A tryptophan, with its broad, flat ring, is the most distinctive residue of a largely helical site on the DUF6572 domain-containing protein from Xanthomonadaceae. The binder facing it is a nanobody. All structures and binding outcomes described here come from computation, not from measurement.

Target sequence: MSEFDLDNKHPIPDLGVIDVNSVKKDAGAELHIVIATPLQADERSLERLIRKIEAYLGYIQSDEYSRQCGTPSASTTRIVVDIHPESDRMAFELLSRSRDWVTDNGATLVVAPLDLTPLQ

Starting nanobody: EVQLQASGGGFVQPGGSLRLSCAASGYTFRTSAMGWFRQAPGKEREFVSAIDGKDPSITYYADSVKGRFTISRDNSKNTVYLQMNSLRAEDTATYYCAPNPLNDGLESVSGYYYWGQGTQVTVSS

Backbone model:
């Protein structure tokens, strides 16, 4: 894993892992990208977001995924981006523009802003 | 991890030909648009050619290379090619390839979020 892949202080800290994987045999999968602190729109942050999505798409095309979930498709495989709501507008725009890319590669991209409402 | 490897550069006389290759590894870019750019020392990176992700017959060329350069792709090898004919001294540059999976802004550096290693093309008498 390269030094670029891991940056514990970045809102996307690890490009080499699936952050949360909810897989049901023959029922499909939800694969979560978790962005728990505000993602900015600097060039490095946007590159890390693109590469994180690429890594997820590579995983769903892997033999490991196929053995667990079958052939990926937009109807059975969801990539859910749980993203800090104070992230830069350009990050949300990049995610919106990435939907067709994800669909063309066998998944559905879902953008889910984190609910930061405090519990009492 | 996606890795991009541009190759095929070299030294050639004016009027000569070279074929550049850009191979992706680790992940298939079958549906991704791909672009070629070039940069001479002291100059900005400039657009050369791009090929659409969904329809490989849809191709784009900078005016300075139209009729001389041809972009193509072989999705079975995850590779994009740039055939460069009738080379001129002003074609001397480092040539870079990059994916554009969003298929948007293909002729602008702003449409590309990361780049492969470049390959040097030198055209001289």
């Amino acid at each position: 894993m390269s030094e670029f892949d891991l940056d514990n202080k970045h809102p996307i800290p690890d490009l080499g892992v699936i952050d949360v994987n909810s897989v049901k045999k023959d029922a499909g999968a939800e694969l979560h990208i978790v962005i728990a602190t505000p993602l900015q729109a600097d060039e490095r942050s946007l590159e890390r977001l693109i590469r994180k999505i690429e890594a997820y798409l590579g995983y769903i095309q892997s033999d490991e995924y196929s053995r667990q979930c079958g052939t990926p498709s937009a109807s059975t495989t969801r990539i859910v981006v749980d993203i800090h709501p104070e992230s830069d507008r350009m990050a949300f725009e990049l995610l919106s523009r990435s939907r067709d890319w994800v669909t063309d590669n066998g998944a559905t991209l879902v953008v889910a802003p984190l609910d930061l409402t405090p519990l009492q | 991890e996606v890795q991009l490897q541009a190759s095929g550069g070299g030294f050639v006389q004016p009027g000569g030909s070279l074929r550049l290759s850009c191979a992706a590894s680790g992940y298939t870019f079958r549906t991704s648009a791909m672009g070629w750019f070039r940069q001479a020392p002291g100059k900005e990176r400039e657009f050369v050619s791009a090929i659409d992700g969904k329809d490989p017959s849809i191709t784009y060329y900078a005016d300075s290379v139209k009729g001389r350069f041809t972009i193509s792709r072989d999705n079975s090898k995850n590779t994009v090619y740039l055939q460069m004919n009738s080379l001129r001294a002003e074609d001397t540059a480092t040539y870079y390839c990059a994916p554009n999976p969003l298929n948007d802004g293909l002729e602008s550096v702003s449409g590309y979020y990361y780049w492969g290693q470049g390959t040097q093309v030198t055209v001289s008498s």

Residues are numbered sequentially along each chain, not by an antibody scheme. The tryptophan is the target's W101. Every mutation is made in the nanobody, and each candidate is compared with the parent sequence, the best design up to that point.

In CDR3, Y114 rests against the target's E47, R51 and E54 and hydrogen-bonds to E54. What does Y114->N do?

Prediction: The candidate ranks far worse, and no reliable bound arrangement emerges. Asparagine is probably too short and polar to cover the surface that the ring covers.

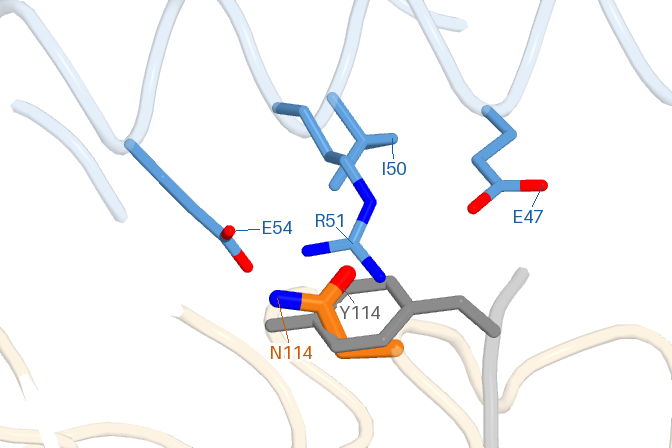
Y114->N overlaid on the parent's pose near target E47, I50, R51 and E54, with the old side chain gray, the new one orange and target residues blue. Dashes in these pictures mark polar contacts in a single prediction; only those that persist from model to model count as bonds in the text.

T28, in CDR1, only grazes the target's Q61 and N105. How does T28->D fare?

Prediction: The predicted effect is strongly negative, and the nanobody cannot be placed with confidence. Such faint contacts do not explain the loss, though a negative charge may be unwelcome near the target's acidic E54.

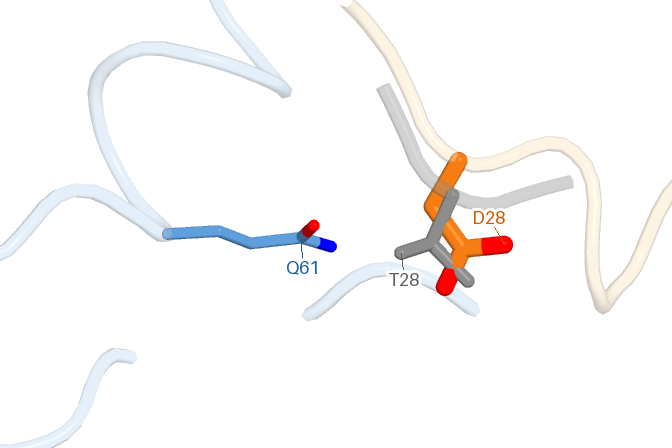
T28->D overlaid on the parent's pose, with target Q61.

The parent still has Y114 against the target's E47, R51 and E54. What about Y114->L?

Prediction: This candidate is predicted to bind more tightly and becomes the parent sequence. Leucine gives up the hydrogen bond and lies against the target's E47, I50 and R51. Meanwhile, the backbone of nanobody Y27 and T28 forms hydrogen bonds with target E54, and T28 also bonds to target W101. A compact, nonpolar side chain seems to keep the patch covered while freeing E54 for CDR1.

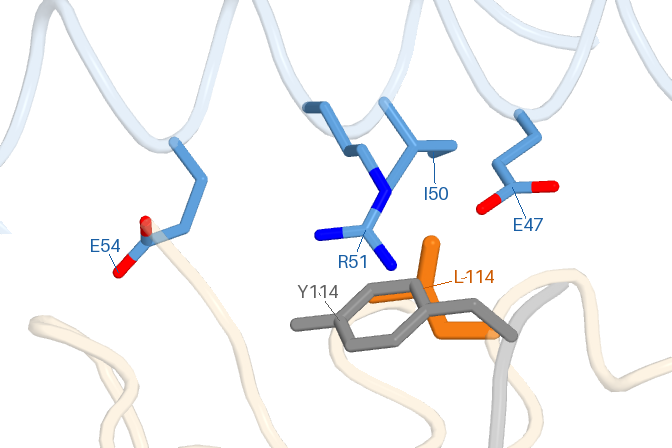
Y114->L with target E47, I50, R51 and E54.

Next door in CDR3, Y113 covers the target's L46, I50 and L94 and hydrogen-bonds to its R97. What follows from Y113->V?

Prediction: The mutation is predicted to destabilize the complex greatly. Of those partners, valine reaches only I50. CDR1 adjusts too, with T28 gaining a hydrogen bond to target E54 and Y27 losing side-chain contact with it. Tyrosine probably suits this spot because its ring spans the hydrophobic patch while its hydroxyl can meet the arginine.

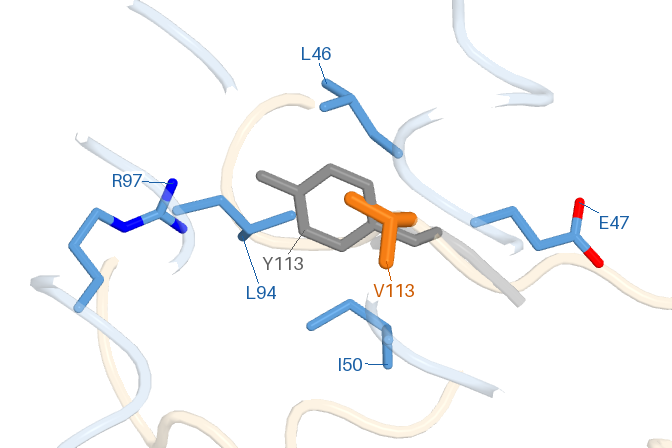
Y113->V with target L46, E47, I50, L94 and R97.

The nanobody's P101, in CDR3, sits against the target's W101. What is the effect of P101->K?

Prediction: Much weaker binding is predicted, with no dependable model of the complex. Proline stiffens a loop and fits well against aromatic rings. Lysine likely removes that constraint and brings a charge into nonpolar surroundings.

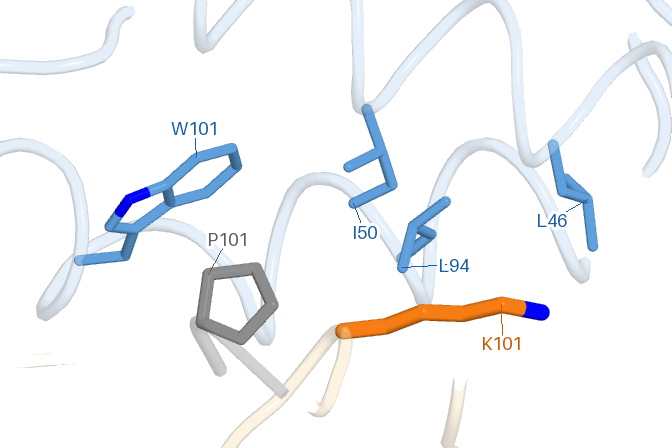
P101->K overlaid on the parent's pose, with target L46, I50, L94 and W101.

G111, in CDR3, has no lasting contact with the target. How does G111->Y rank?

Prediction: It ranks better and is carried forward. The new ring lies against target R97, plausibly helped by the attraction between aromatic rings and arginine's flat, charged end. CDR1 also rearranges: Y27 meets target Q61, T28 gains a hydrogen bond to target E54, and F29 reaches target I50. Nanobody V2 and Y27 lose packing against that glutamate, and T31 loses its bond to target N105, so the benefit may not be purely local.

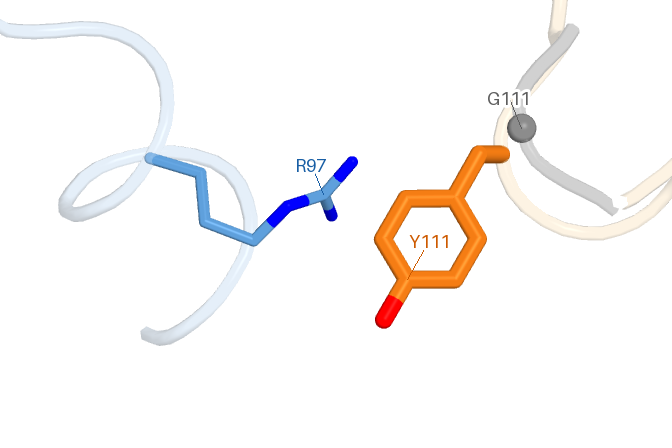
G111->Y with target R97.

L102, in CDR3, nestles among the target's R97, S98 and W101. What happens with L102->M?

Prediction: The candidate is predicted to bind more weakly, so leucine stays. Methionine keeps those partners and adds target I50, so the contacts alone do not account for the result. Its flexible chain may cost more to hold in place.

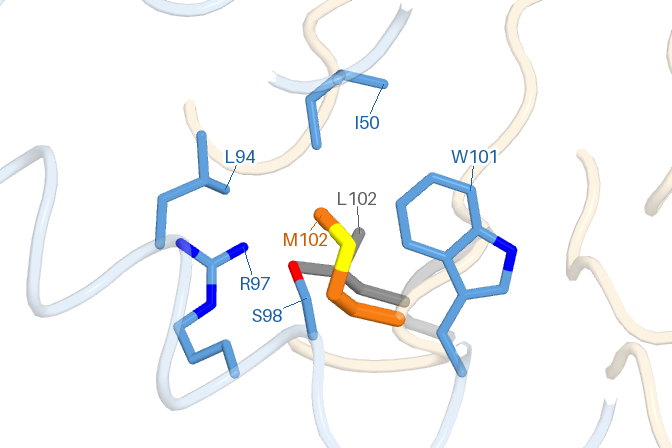
L102->M with target I50, L94, R97, S98 and W101.

With L102 still against the target's R97, S98 and W101, what does L102->F do?

Prediction: It is predicted to stabilize the complex, and this candidate becomes the parent sequence. Phenylalanine touches the same residues as methionine, including target I50, but its rigid, flat ring probably fits better between the arginine and the tryptophan. Nanobody P101 now reaches target I50 as well, and the backbone of S110 hydrogen-bonds to target R97.

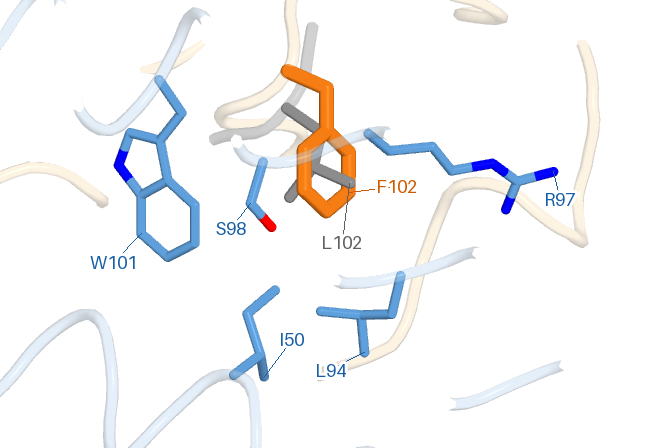
L102->F with target I50, L94, R97, S98 and W101.

Nanobody P101 now touches the target's I50 and W101. How does P101->F compare?

Prediction: The predicted effect is negative. Phenylalanine keeps both partners, but nanobody T28 loses its contacts with target L57 and N105 and its hydrogen bond to target W101. The larger ring may push CDR1 aside. Together with the lysine result, this suggests that proline's small size and rigidity both matter.

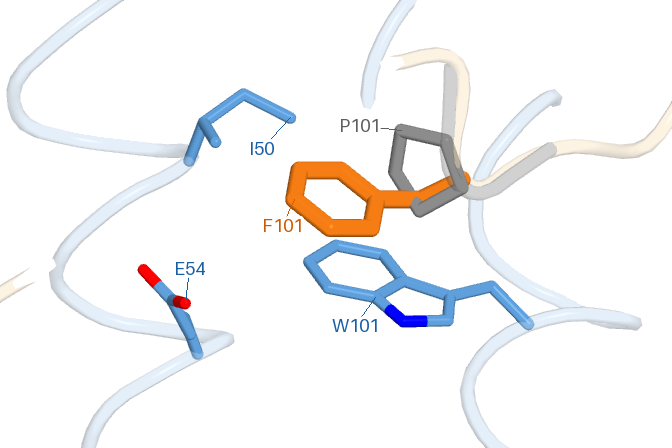
P101->F with target I50, E54 and W101.

Y27, in CDR1, lies along the target's G58 and Q61, and its backbone bonds to target E54. What comes of Y27->R?

Prediction: The candidate ranks worse. Arginine retains the bond to E54, touches Q61 and bonds to that residue's backbone, but it leaves G58. Nanobody T28 also loses packing against target E54, and F29 against target I50. A ring probably lies better on the flat stretch of helix that a glycine exposes.

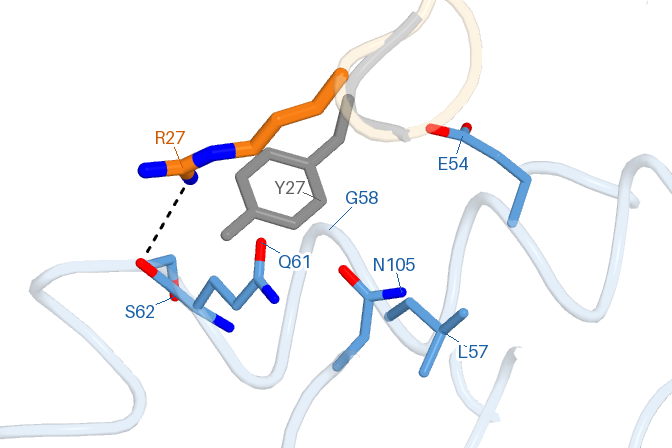
Y27->R with target E54, L57, G58, Q61, S62 and N105.

F29, also in CDR1, contacts the target's I50, E54 and W101. What is expected of F29->I?

Prediction: The ranking is essentially unchanged, and the parent sequence is kept. Isoleucine touches only E54, which suggests that the ring's other contacts add little, perhaps because CDR3 already covers the same residues.

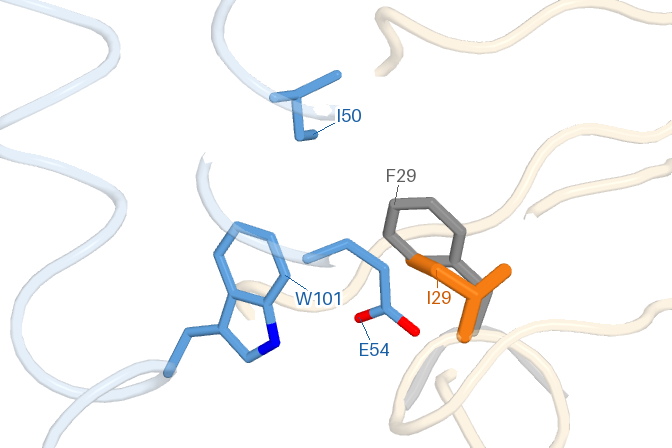
F29->I with target I50, E54 and W101.

In the current parent, L114 leans on the target's R51. What does L114->Y, a return to the starting residue, do?

Prediction: The complex is predicted to be greatly destabilized. Tyrosine contacts target E47 and I50 instead of R51. Nanobody Y27 regains side-chain contact with target E54, but Y27 and T28 lose their backbone bonds to it, and T28 no longer rests against it. This mirrors Y114->L and supports the inference that leucine helps by letting CDR1 engage the glutamate.

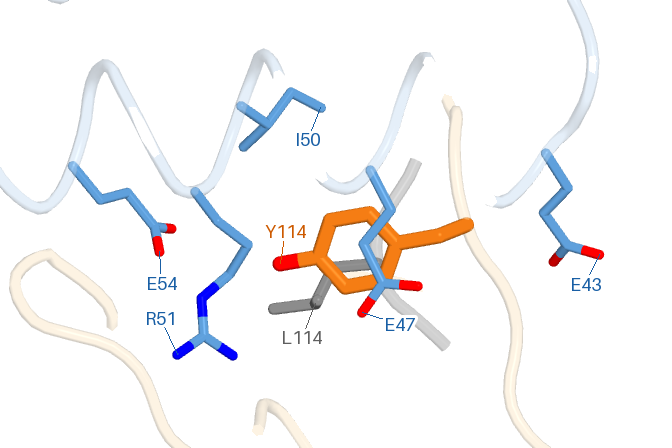
L114->Y with target E43, E47, I50, R51 and E54.

G26, in CDR1, just brushes the target's E54. How does G26->K fare?

Prediction: Binding is predicted to be weaker. Lysine lies against E54 without forming a salt bridge. Nanobody Y27 and T28 lose their backbone bonds to that glutamate, and Y27 leaves target G58. Instead, the T28 backbone bonds to target W101 and N105, and nanobody R30 bonds to the backbone of target D104. The added side chain apparently shifts the loop into a less favorable position.

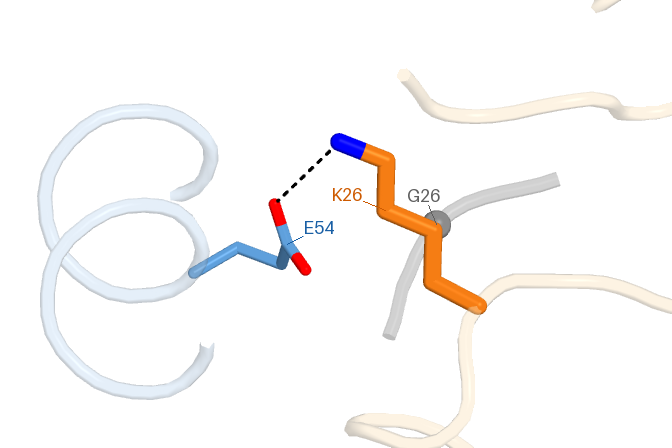
G26->K with target E54.

S110, in CDR3, hydrogen-bonds through its backbone to the target's R97. What is the effect of S110->Y?

Prediction: The candidate ranks far worse. Tyrosine hardly reaches R97, and the backbone bond disappears. In CDR1, T28 loses its bond to target W101, and F29 loses contact with target I50 and W101. The bulky ring may distort CDR3 and alter how the whole nanobody sits.

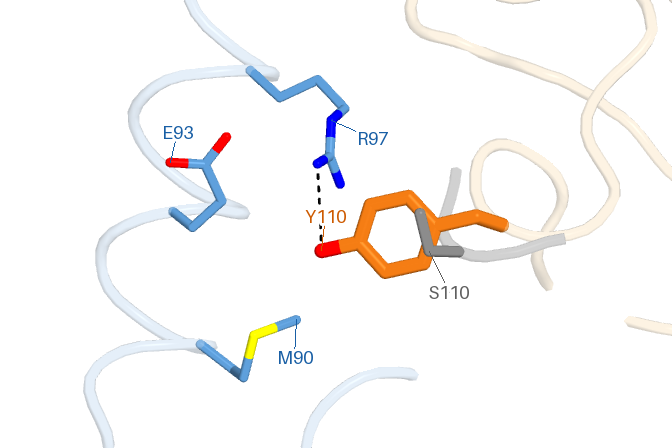
S110->Y with target M90, E93 and R97.

Y27 still lies along the target's G58 and Q61, with its backbone bonded to target E54. What does Y27->F do?

Prediction: The predicted effect is about neutral, and tyrosine is retained. Phenylalanine preserves all of these contacts, so the ring appears to matter more than the hydroxyl.

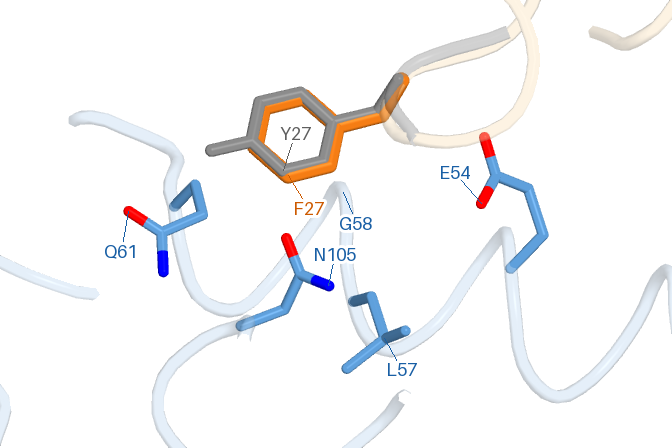
Y27->F with target E54, L57, G58, Q61 and N105.

The best design carries Y114->L, G111->Y and L102->F. It ranks far better than the starting nanobody, and its interface is modelled with confidence.

Final nanobody: EVQLQASGGGFVQPGGSLRLSCAASGYTFRTSAMGWFRQAPGKEREFVSAIDGKDPSITYYADSVKGRFTISRDNSKNTVYLQMNSLRAEDTATYYCAPNPFNDGLESVSYYYLWGQGTQVTVSS

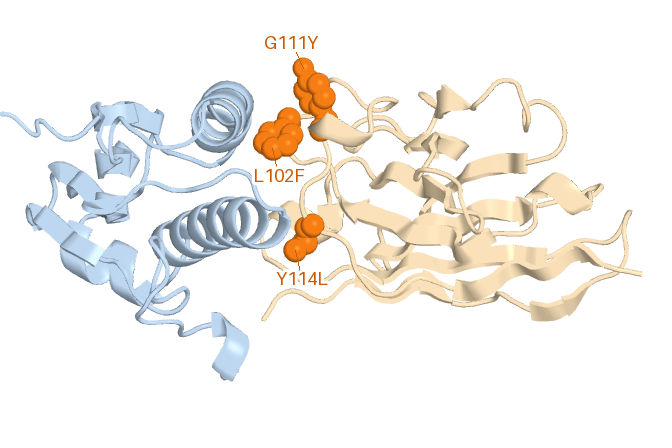
The whole final complex, with the target pale blue, the nanobody pale orange and side chains that differ from the start as orange spheres.

The predictions favor a binder that covers the target's I50, R97 and W101 with rigid, largely nonpolar side chains. In CDR3, that means proline at 101, phenylalanine at 102 and tyrosine at 111, with another tyrosine at 113 reaching the target's L46 and L94. Leucine at 114 is favored beside target R51, apparently leaving target E54 available to the CDR1 backbone. In CDR1, position 27 prefers an aromatic ring over target G58 and Q61, T28 links the target's E54 and W101, and position 29 tolerates either phenylalanine or isoleucine. The modelled interface also keeps a backbone bond from nanobody V2 to target R51 and a salt bridge from nanobody K54 to target D104, though no candidate tests either.

The predictions argue against charged replacements at nanobody positions 26, 27, 28 and 101, large rings at 101 and 110, methionine at 102, shrinking 113 to valine, and asparagine or tyrosine at 114. A new contact is not enough by itself, especially when it costs CDR1 its hydrogen bonds to the target's E54 or W101.